# Design review: a helical minibinder for a DUF3806 protein

The target is a DUF3806 domain-containing protein from Oxalobacteraceae, possibly one domain of it, and the binder has 84 residues.

Target sequence: MQNDAGTAPGTLDGSLARITALLRELIELTGHDERDVHALELRFGDILTRTALHAPDGNHLAIMAMLPPCGDGGYRTPHGQDMEFLWDADEGRYIGLRLVPIGSLRDERSVMDAILATADMAAAWLTARRLGA

Starting design: HLSPEERREREKERLRAEIRKARRALLQYMKAYLQARYDRHQAKASGKLTPEEDEEYKELLADLEDKMQREMDKIAELMAKLKQ

A model of the two together, with the target as the first chain:
Amino acid sequence: MQNDAGTAPGTLDGSLARITALLRELIELTGHDERDVHALELRFGDILTRTALHAPDGNHLAIMAMLPPCGDGGYRTPHGQDMEFLWDADEGRYIGLRLVPIGSLRDERSVMDAILATADMAAAWLTARRLGA
Amino acid sequence: HLSPEERREREKERLRAEIRKARRALLQYMKAYLQARYDRHQAKASGKLTPEEDEEYKELLADLEDKMQREMDKIAELMAKLKQ
Repeated sequence: MQNDAGTAPGTLDGSLARITALLRELIELTGHDERDVHALELRFGDILTRTALHAPDGNHLAIMAMLPPCGDGGYRTPHGQDMEFLWDADEGRYIGLRLVPIGSLRDERSVMDAILATADMAAAWLTARRLGA
Repeated sequence: HLSPEERREREKERLRAEIRKARRALLQYMKAYLQARYDRHQAKASGKLTPEEDEEYKELLADLEDKMQREMDKIAELMAKLKQ
């Protein structure tokens, strides 16, 4: 099963190799140290995004939006969204997680657009939570 | 003298180096773009943003987006040459 010949040529397998290579080069080019070698980090105000290949299936990019710390881990309402918000008790903050299919990504623009969209979703959620507080 | 095959391989190496350079520039423009968006938002929220300053931010953001697009266009062109 390691080499599944059932995968259509020039589709997901080709996209995976291309996007993986692109992501690795972007990570290298952000001027990292050894601790950051596995994820592309871009900051949008109070929100840090981290983007990496989703290891369990290899078919998605995992884009995490790390929200600023808050005093209450309460409950969250993951309602009909592309994005799930998870409480990180160790850091006292929510982490927004979005899985983006690799097959939907083509180049630097599509990766950056996915990251920006994820940051925008996290910012909107944060604003809504702060208004309800 | 380089053979035709050696010339082709040297050209590919040069194209790959140009792509890396363009990707590096693209990332720097994106970082600057994100910073400018954040600064503008903070100035608005604090009530310290004059109409003149807001227009300057709009011009900066437009310039950065244009530079990002130029780098992406350059990368697409270089990638096309690499496939030849």

The binder's first helix makes most of the contacts, lying across target helices and a strand. Its Leu26, Leu27, Met30 and Leu34 cover a nonpolar patch that includes the target's Leu26, Leu29, Leu42, Phe44, Met112 and Leu116. Binder Arg23 pairs with target Glu25 and Glu108, and binder Arg37 with target Asp120. The second helix meets the target at Glu108 and Arg109.

All structures and outcomes here are computed predictions, with no assay behind them. Each design is compared with the parent, the best design up to that point, which stays in place unless a change is carried forward.

## Around the target's Glu108 and Leu29

The first design makes the change M72K in the second helix, where methionine packs against the target's Arg109. With M72K, the binder is predicted to bind about as well as before. The pose shifts: Lys72 forms a salt bridge to target Glu108 while binder Arg23 loses its own, and binder Arg37 gains one to target Asp113 but comes close to the like-charged Arg109. Gains and losses appear to cancel, and the change is not kept.

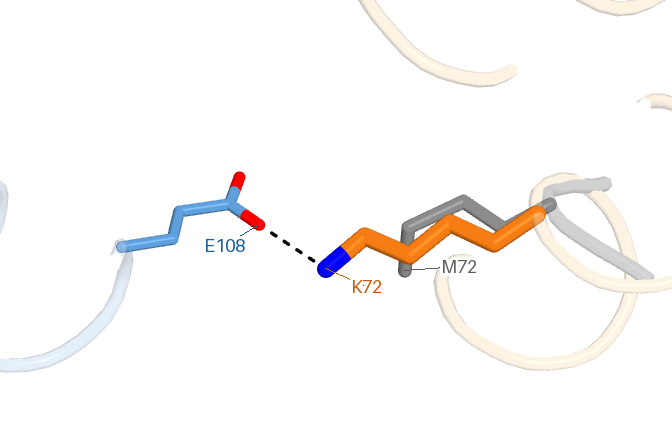
M72K beside target Glu108, with the old side chain in gray, the new one in orange and target residues in blue. Only one of the repeated predictions is pictured each time, with dashes for its possible hydrogen bonds; a bond that most other predictions lack is treated as absent in the text.

L27H replaces a first-helix leucine that rests on the target's Leu26 and Leu29. Against the target, this variant is predicted to perform far worse than the parent. No reliable bound arrangement emerges, probably because a polar imidazole is a poor partner for leucines.

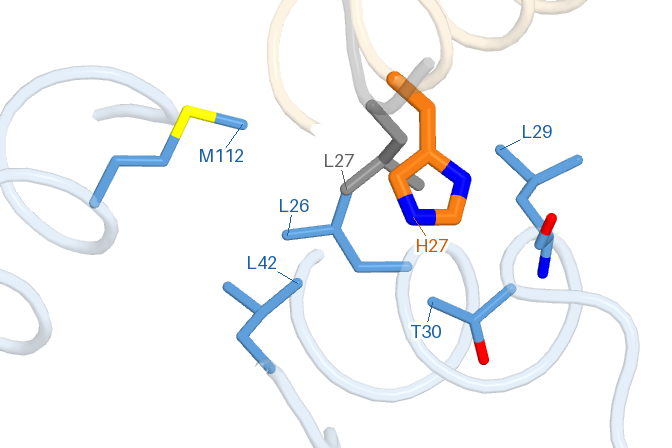
L27H with target Leu26, Leu29, Thr30, Leu42 and Met112.

R20Y alters a first-helix arginine that only grazes the target's Glu25 and Leu29. Compared with the parent, its predicted binding is worse. The model cannot place it with confidence, and such light contacts do little to explain why. Losing a positive charge near Glu25 may contribute.

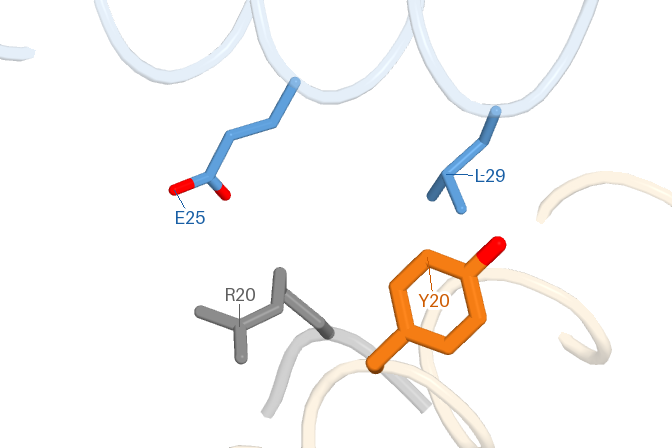
R20Y near target Glu25 and Leu29.

The next design combines R23I and L26V. Binder Arg23 lies against target Leu22 and Glu25 in addition to making its salt bridges, and binder Leu26 touches target Glu108 and Met112. Applied together, the changes are predicted to be highly detrimental to binding, and the complex becomes uncertain. Both side chains are shorter and branch near the backbone, and the charge is gone, so either change could be responsible.

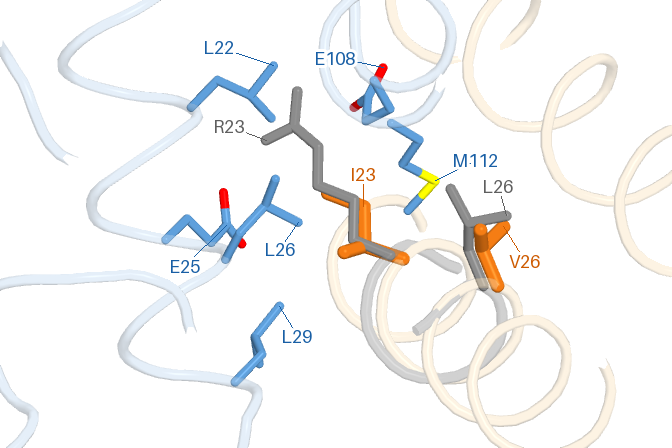
R23I and L26V with target Leu22, Glu25, Leu26, Leu29, Glu108 and Met112.

## The target's Arg109, Glu108 and Thr127

Q69E changes a second-helix glutamine that hydrogen-bonds to the target's Arg109. With Q69E, the binder ends up binding better in the prediction. The hydrogen bond becomes a salt bridge, and farther away binder His41 gains contact with target Thr127. Glutamate keeps glutamine's reach while adding a complementary charge, which likely explains the gain. This design becomes the parent.

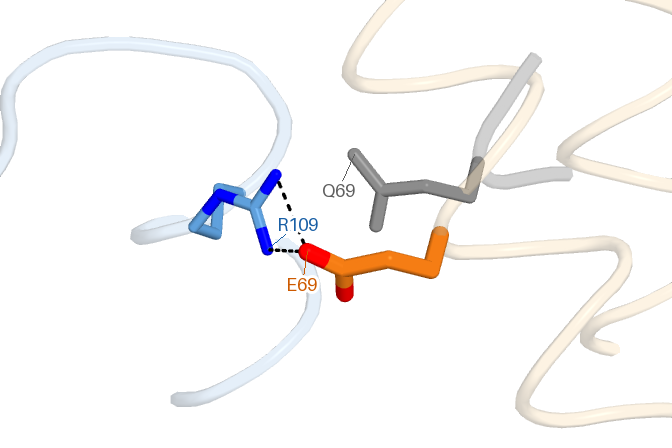
Q69E beside target Arg109.

R23K swaps one positive residue for another. In the parent, Arg23 lies along the target's Leu22, Glu25 and Leu26 and pairs with Glu25 and Glu108. The variant is expected to perform far worse than the parent, and it has no dependable pose. Charge alone is apparently insufficient. Arginine's longer reach and flat guanidinium group, which can donate hydrogen bonds in several directions, probably matter too.

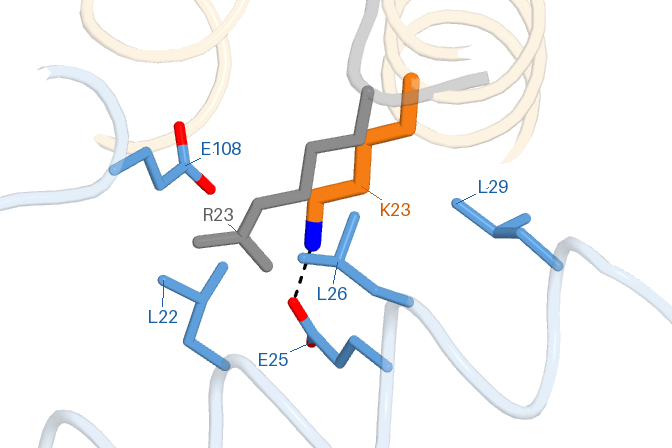
R23K with target Leu22, Glu25, Leu26, Leu29 and Glu108.

Another design joins R23F, at the same arginine, with M72K, at the methionine touching target Arg109. Set against the parent, its computed binding is far worse, with no settled placement. M72K was neutral in the starting design, so suspicion falls on the phenylalanine, which cannot pair with glutamates.

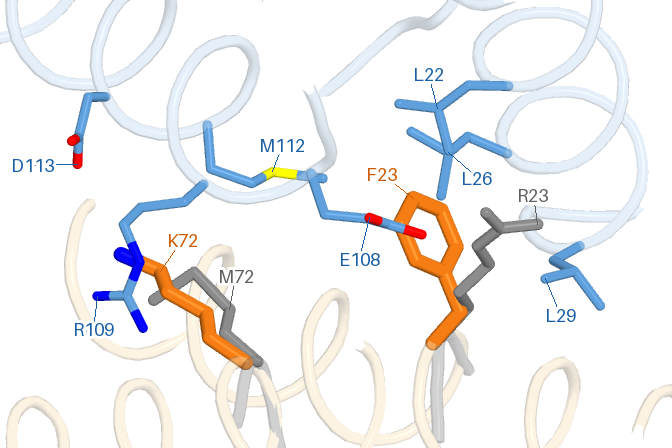
R23F and M72K with target residues including Leu26, Glu108, Arg109 and Met112.

A45V enlarges a first-helix alanine that just brushes target Thr127, while E69Q replaces the glutamate paired with target Arg109. Together they are predicted to be very harmful to binding, leaving the pose unresolved. Reverting position 69 gives up the earlier gain, but the starting design docks with glutamine there. The valine therefore probably adds a cost of its own.

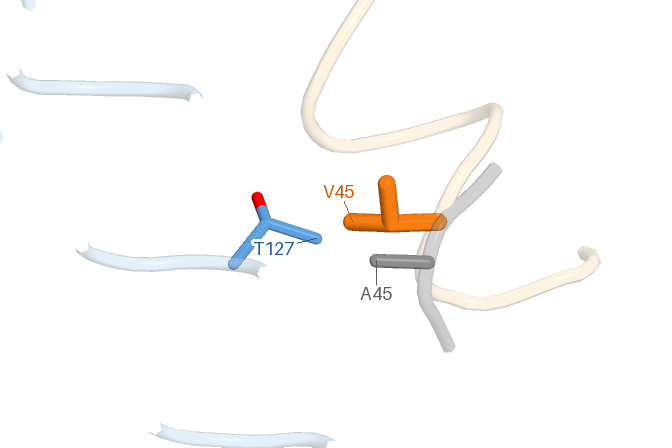
A45V near target Thr127.

R23H comes with I75L. The arginine bridges target Glu25 and Glu108, and the second-helix isoleucine packs on Glu108. With this pair, the binder ends up with far worse predicted binding and no trustworthy complex. Histidine is short and mostly uncharged, making it the likelier cause, though I75L is not tested separately.

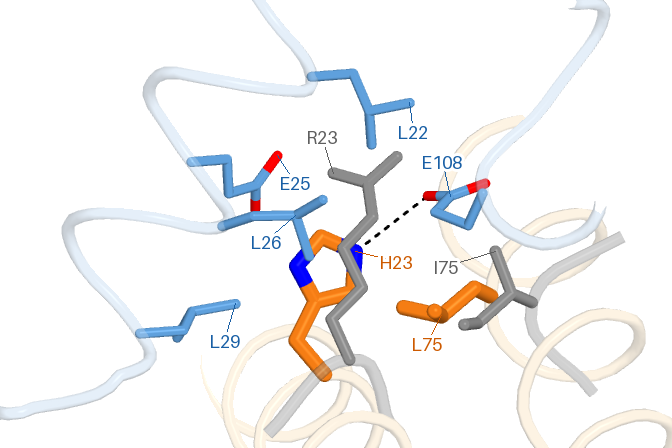
R23H and I75L with target Leu22, Glu25, Leu26, Leu29 and Glu108.

R23Y and D73L each replace a charged residue: binder Arg23 pairs with the target's two glutamates, and Asp73, in the second helix, pairs with target Arg109. The variant is predicted to perform far worse than the parent. It cannot be positioned reliably, plausibly because both helices lose salt bridges at once.

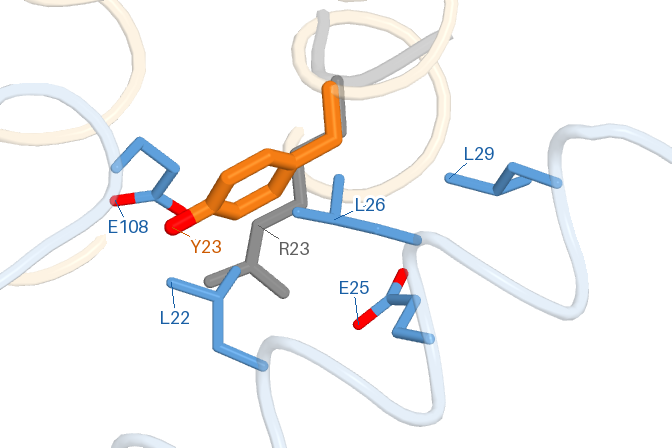
R23Y with target Leu22, Glu25, Leu26, Leu29 and Glu108.

R23I returns, now with E69Q, altering the residues that pair with target Glu25 and Glu108 and with target Arg109. Its modelled binding is judged far worse than the parent's, and no convincing pose is found. This sequence is simply the starting design with Ile23, which suggests that isoleucine disrupts docking even when binder Leu26 is intact.

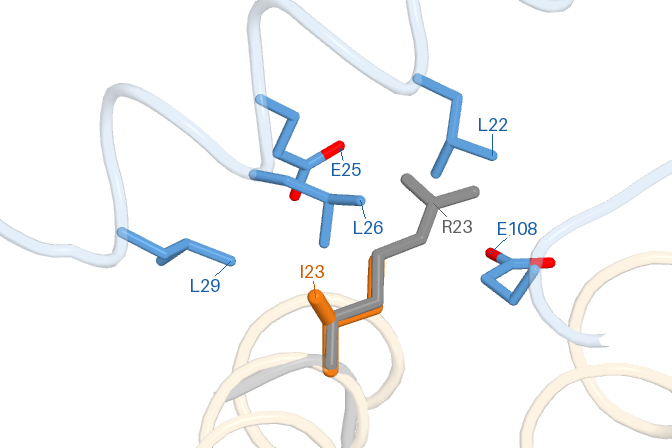
R23I with target Leu22, Glu25, Leu26, Leu29 and Glu108.

A45I is a single change at the alanine that lightly touches target Thr127. Applied to this binder, it is predicted to be detrimental. Ile45 finds no steady partner, while binder Leu34 loses contact with target Leu42 and binder Tyr38 with target Ile47. As with valine, a branched side chain here may disturb how the helix sits.

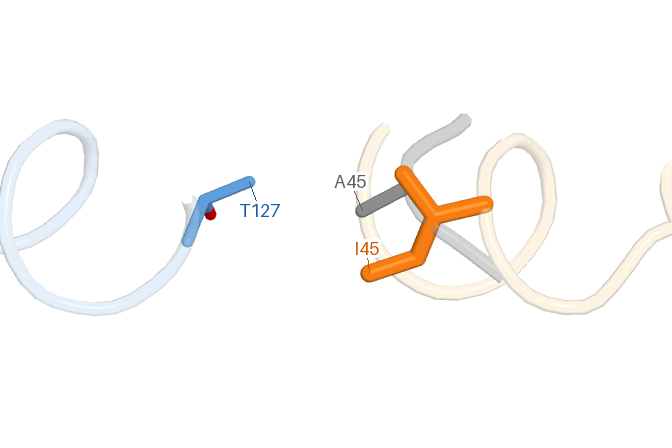
A45I near target Thr127.

R23Y is then tried alone, replacing the arginine that spans target Glu25 and Glu108. The binder ends up binding far worse in the model, without a credible pose. Tyrosine is thus enough to cause a large predicted loss without D73L, presumably because its ring and hydroxyl cannot replace arginine's salt bridges.

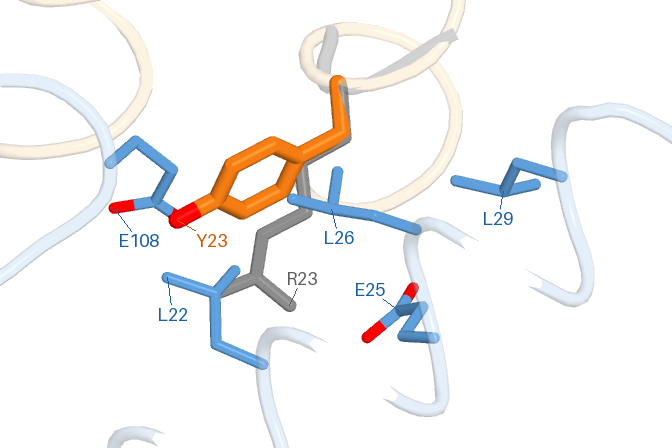
R23Y among target Leu22, Glu25, Leu26, Leu29 and Glu108.

## The target's strand, its loop and the helix around Asp120

Y38N is paired with E69V. Binder Tyr38, in the first helix, packs against target Phe44, Gly45 and Ile47 and hydrogen-bonds to Asp46, while binder Glu69 pairs with target Arg109. The variant is expected to perform far worse than the parent, and its placement is uncertain. Asparagine lacks the ring's broad surface and valine lacks the charge, so both may contribute.

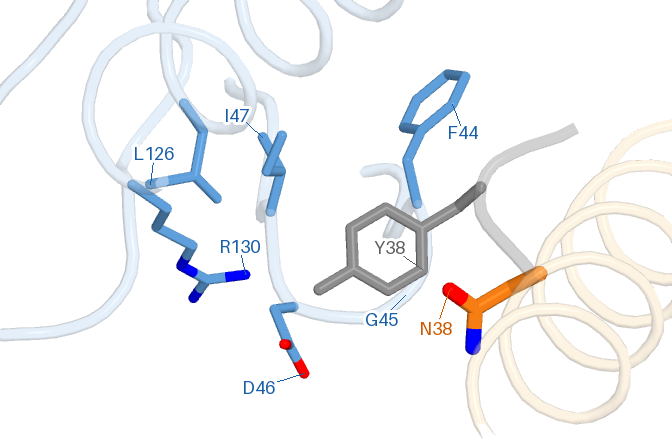
Y38N with target Phe44, Gly45, Asp46, Ile47, Leu126 and Arg130.

K31E and R70E reverse two charges. Lys31, in the first helix, rests on the target's Leu42, and Arg70, in the second, has no lasting target contact. Measured against the parent within the model, binding is predicted to be far better, and both changes are carried forward.

Glu31 packs on target Leu42 and Arg43 and hydrogen-bonds to the Arg43 backbone. Binder Leu34 gains target Ala119, and binder Tyr38 gains target Leu126 and a hydrogen bond to Arg130. Some packing is lost, including binder Arg23 on target Leu22. A carboxylate can accept a hydrogen bond from a backbone NH, which lysine cannot, so Glu31 may anchor the helix to the strand. Glu70 still has no steady partner, but it could help through overall charge, and the two effects are not separated.

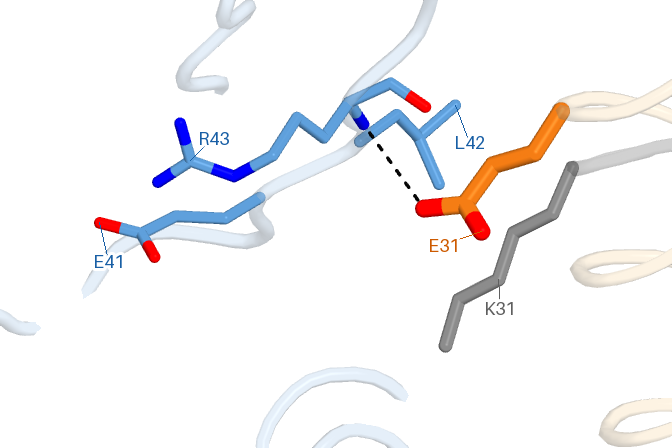
K31E beside target Glu41, Leu42 and Arg43.

E31W and L34V alter neighboring turns of the first helix. Glu31 holds the target strand at Leu42 and Arg43, and Leu34 sits on target Phe44, Leu116 and Ala119. The pair is predicted to be strongly detrimental, and no firm pose results. Tryptophan brings bulk in place of a hydrogen-bond acceptor, and valine probably underfills the leucine's site. Either could account for the loss.

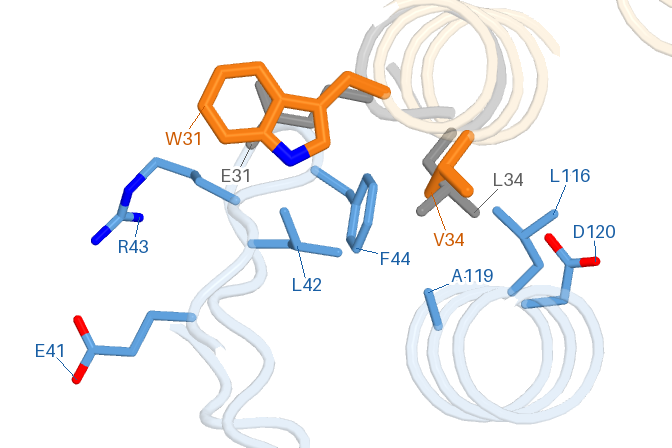
E31W and L34V with target residues including Leu42, Arg43, Phe44, Leu116 and Ala119.

R37K and H41L lie farther along that helix. Arg37 packs against and pairs with target Asp120, while His41 only skims Asp120 and Thr127. With these changes, the binder ends up with better predicted binding, and this design becomes the parent. Lys37 preserves the salt bridge, and Leu41 settles onto target Ala123, Ala124 and Thr127. Leucine's fit to this shallow, largely nonpolar surface is the more visible explanation, although neither change is tested alone.

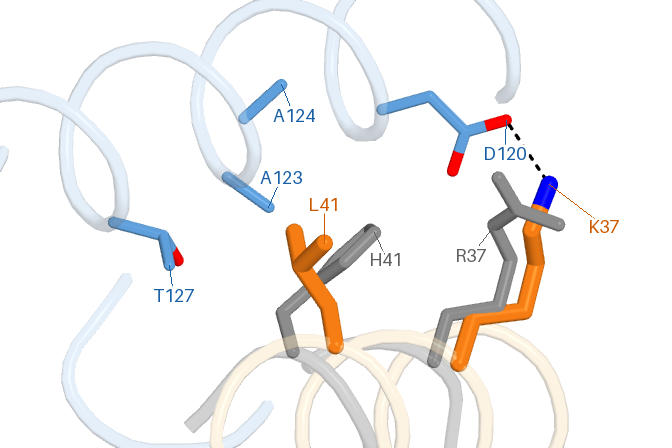
R37K and H41L with target Asp120, Ala123, Ala124 and Thr127.

E31D shortens the glutamate that packs on target Leu42 and Arg43 and bonds to the Arg43 backbone. Against the target, this variant is predicted to perform far worse than the parent. Asp31 makes only glancing contact with Arg43 and Phe44, and the hydrogen bond is gone. Binder Met30 also loses target Leu42, and binder Gln35 and Tyr38 lose target Phe44. The charge is unchanged, so reach appears to be essential here.

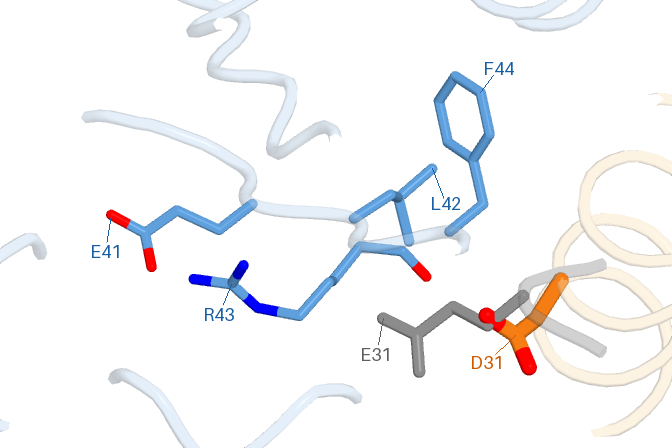
E31D with target Glu41, Leu42, Arg43 and Phe44.

## The whole interface

The best design overall carries K31E, R37K, H41L, Q69E and R70E. It is predicted to bind far better than the starting design, and its interface is modelled with confidence.

Final design: HLSPEERREREKERLRAEIRKARRALLQYMEAYLQAKYDRLQAKASGKLTPEEDEEYKELLADLEDKMEEEMDKIAELMAKLKQ

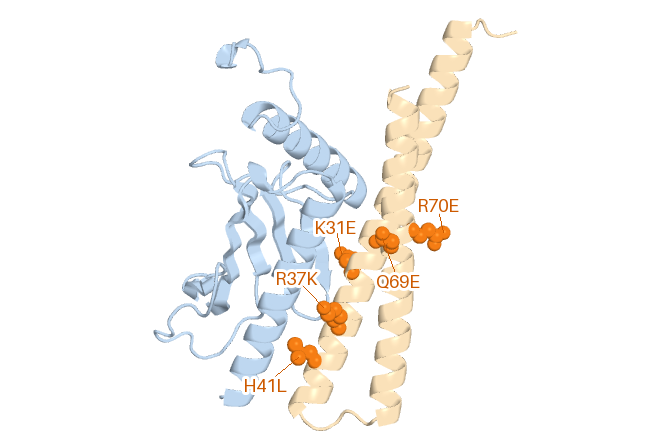
The final complex, with the target in pale blue, the binder in pale orange and the side chains that differ from the start as orange spheres.

The predictions favor a long helix with a nonpolar center and precisely placed polar side chains around it. Binder Leu26, Leu27, Met30 and Leu34 cover the target's Leu42, Phe44, Met112 and Leu116, and Leu41 extends that cover to Ala123, Ala124 and Thr127. Binder Tyr38 lies across the target loop and hydrogen-bonds to Asp46 and Arg130.

Among the polar positions, the predictions favor arginine at binder position 23, facing target Glu108, and glutamate at 31, long enough to reach the target's Arg43 backbone. Target Arg109 is well matched by binder Glu69 and Asp73, and target Asp120 pairs with either arginine or lysine at 37.

The predictions argue against replacing binder Arg23, even with lysine, and against aspartate at 31, histidine at 27, tyrosine at 20 and branched bulk at 45. Smaller residues at 26, 34 and 38 also look risky, though those changes appear only in combination with others.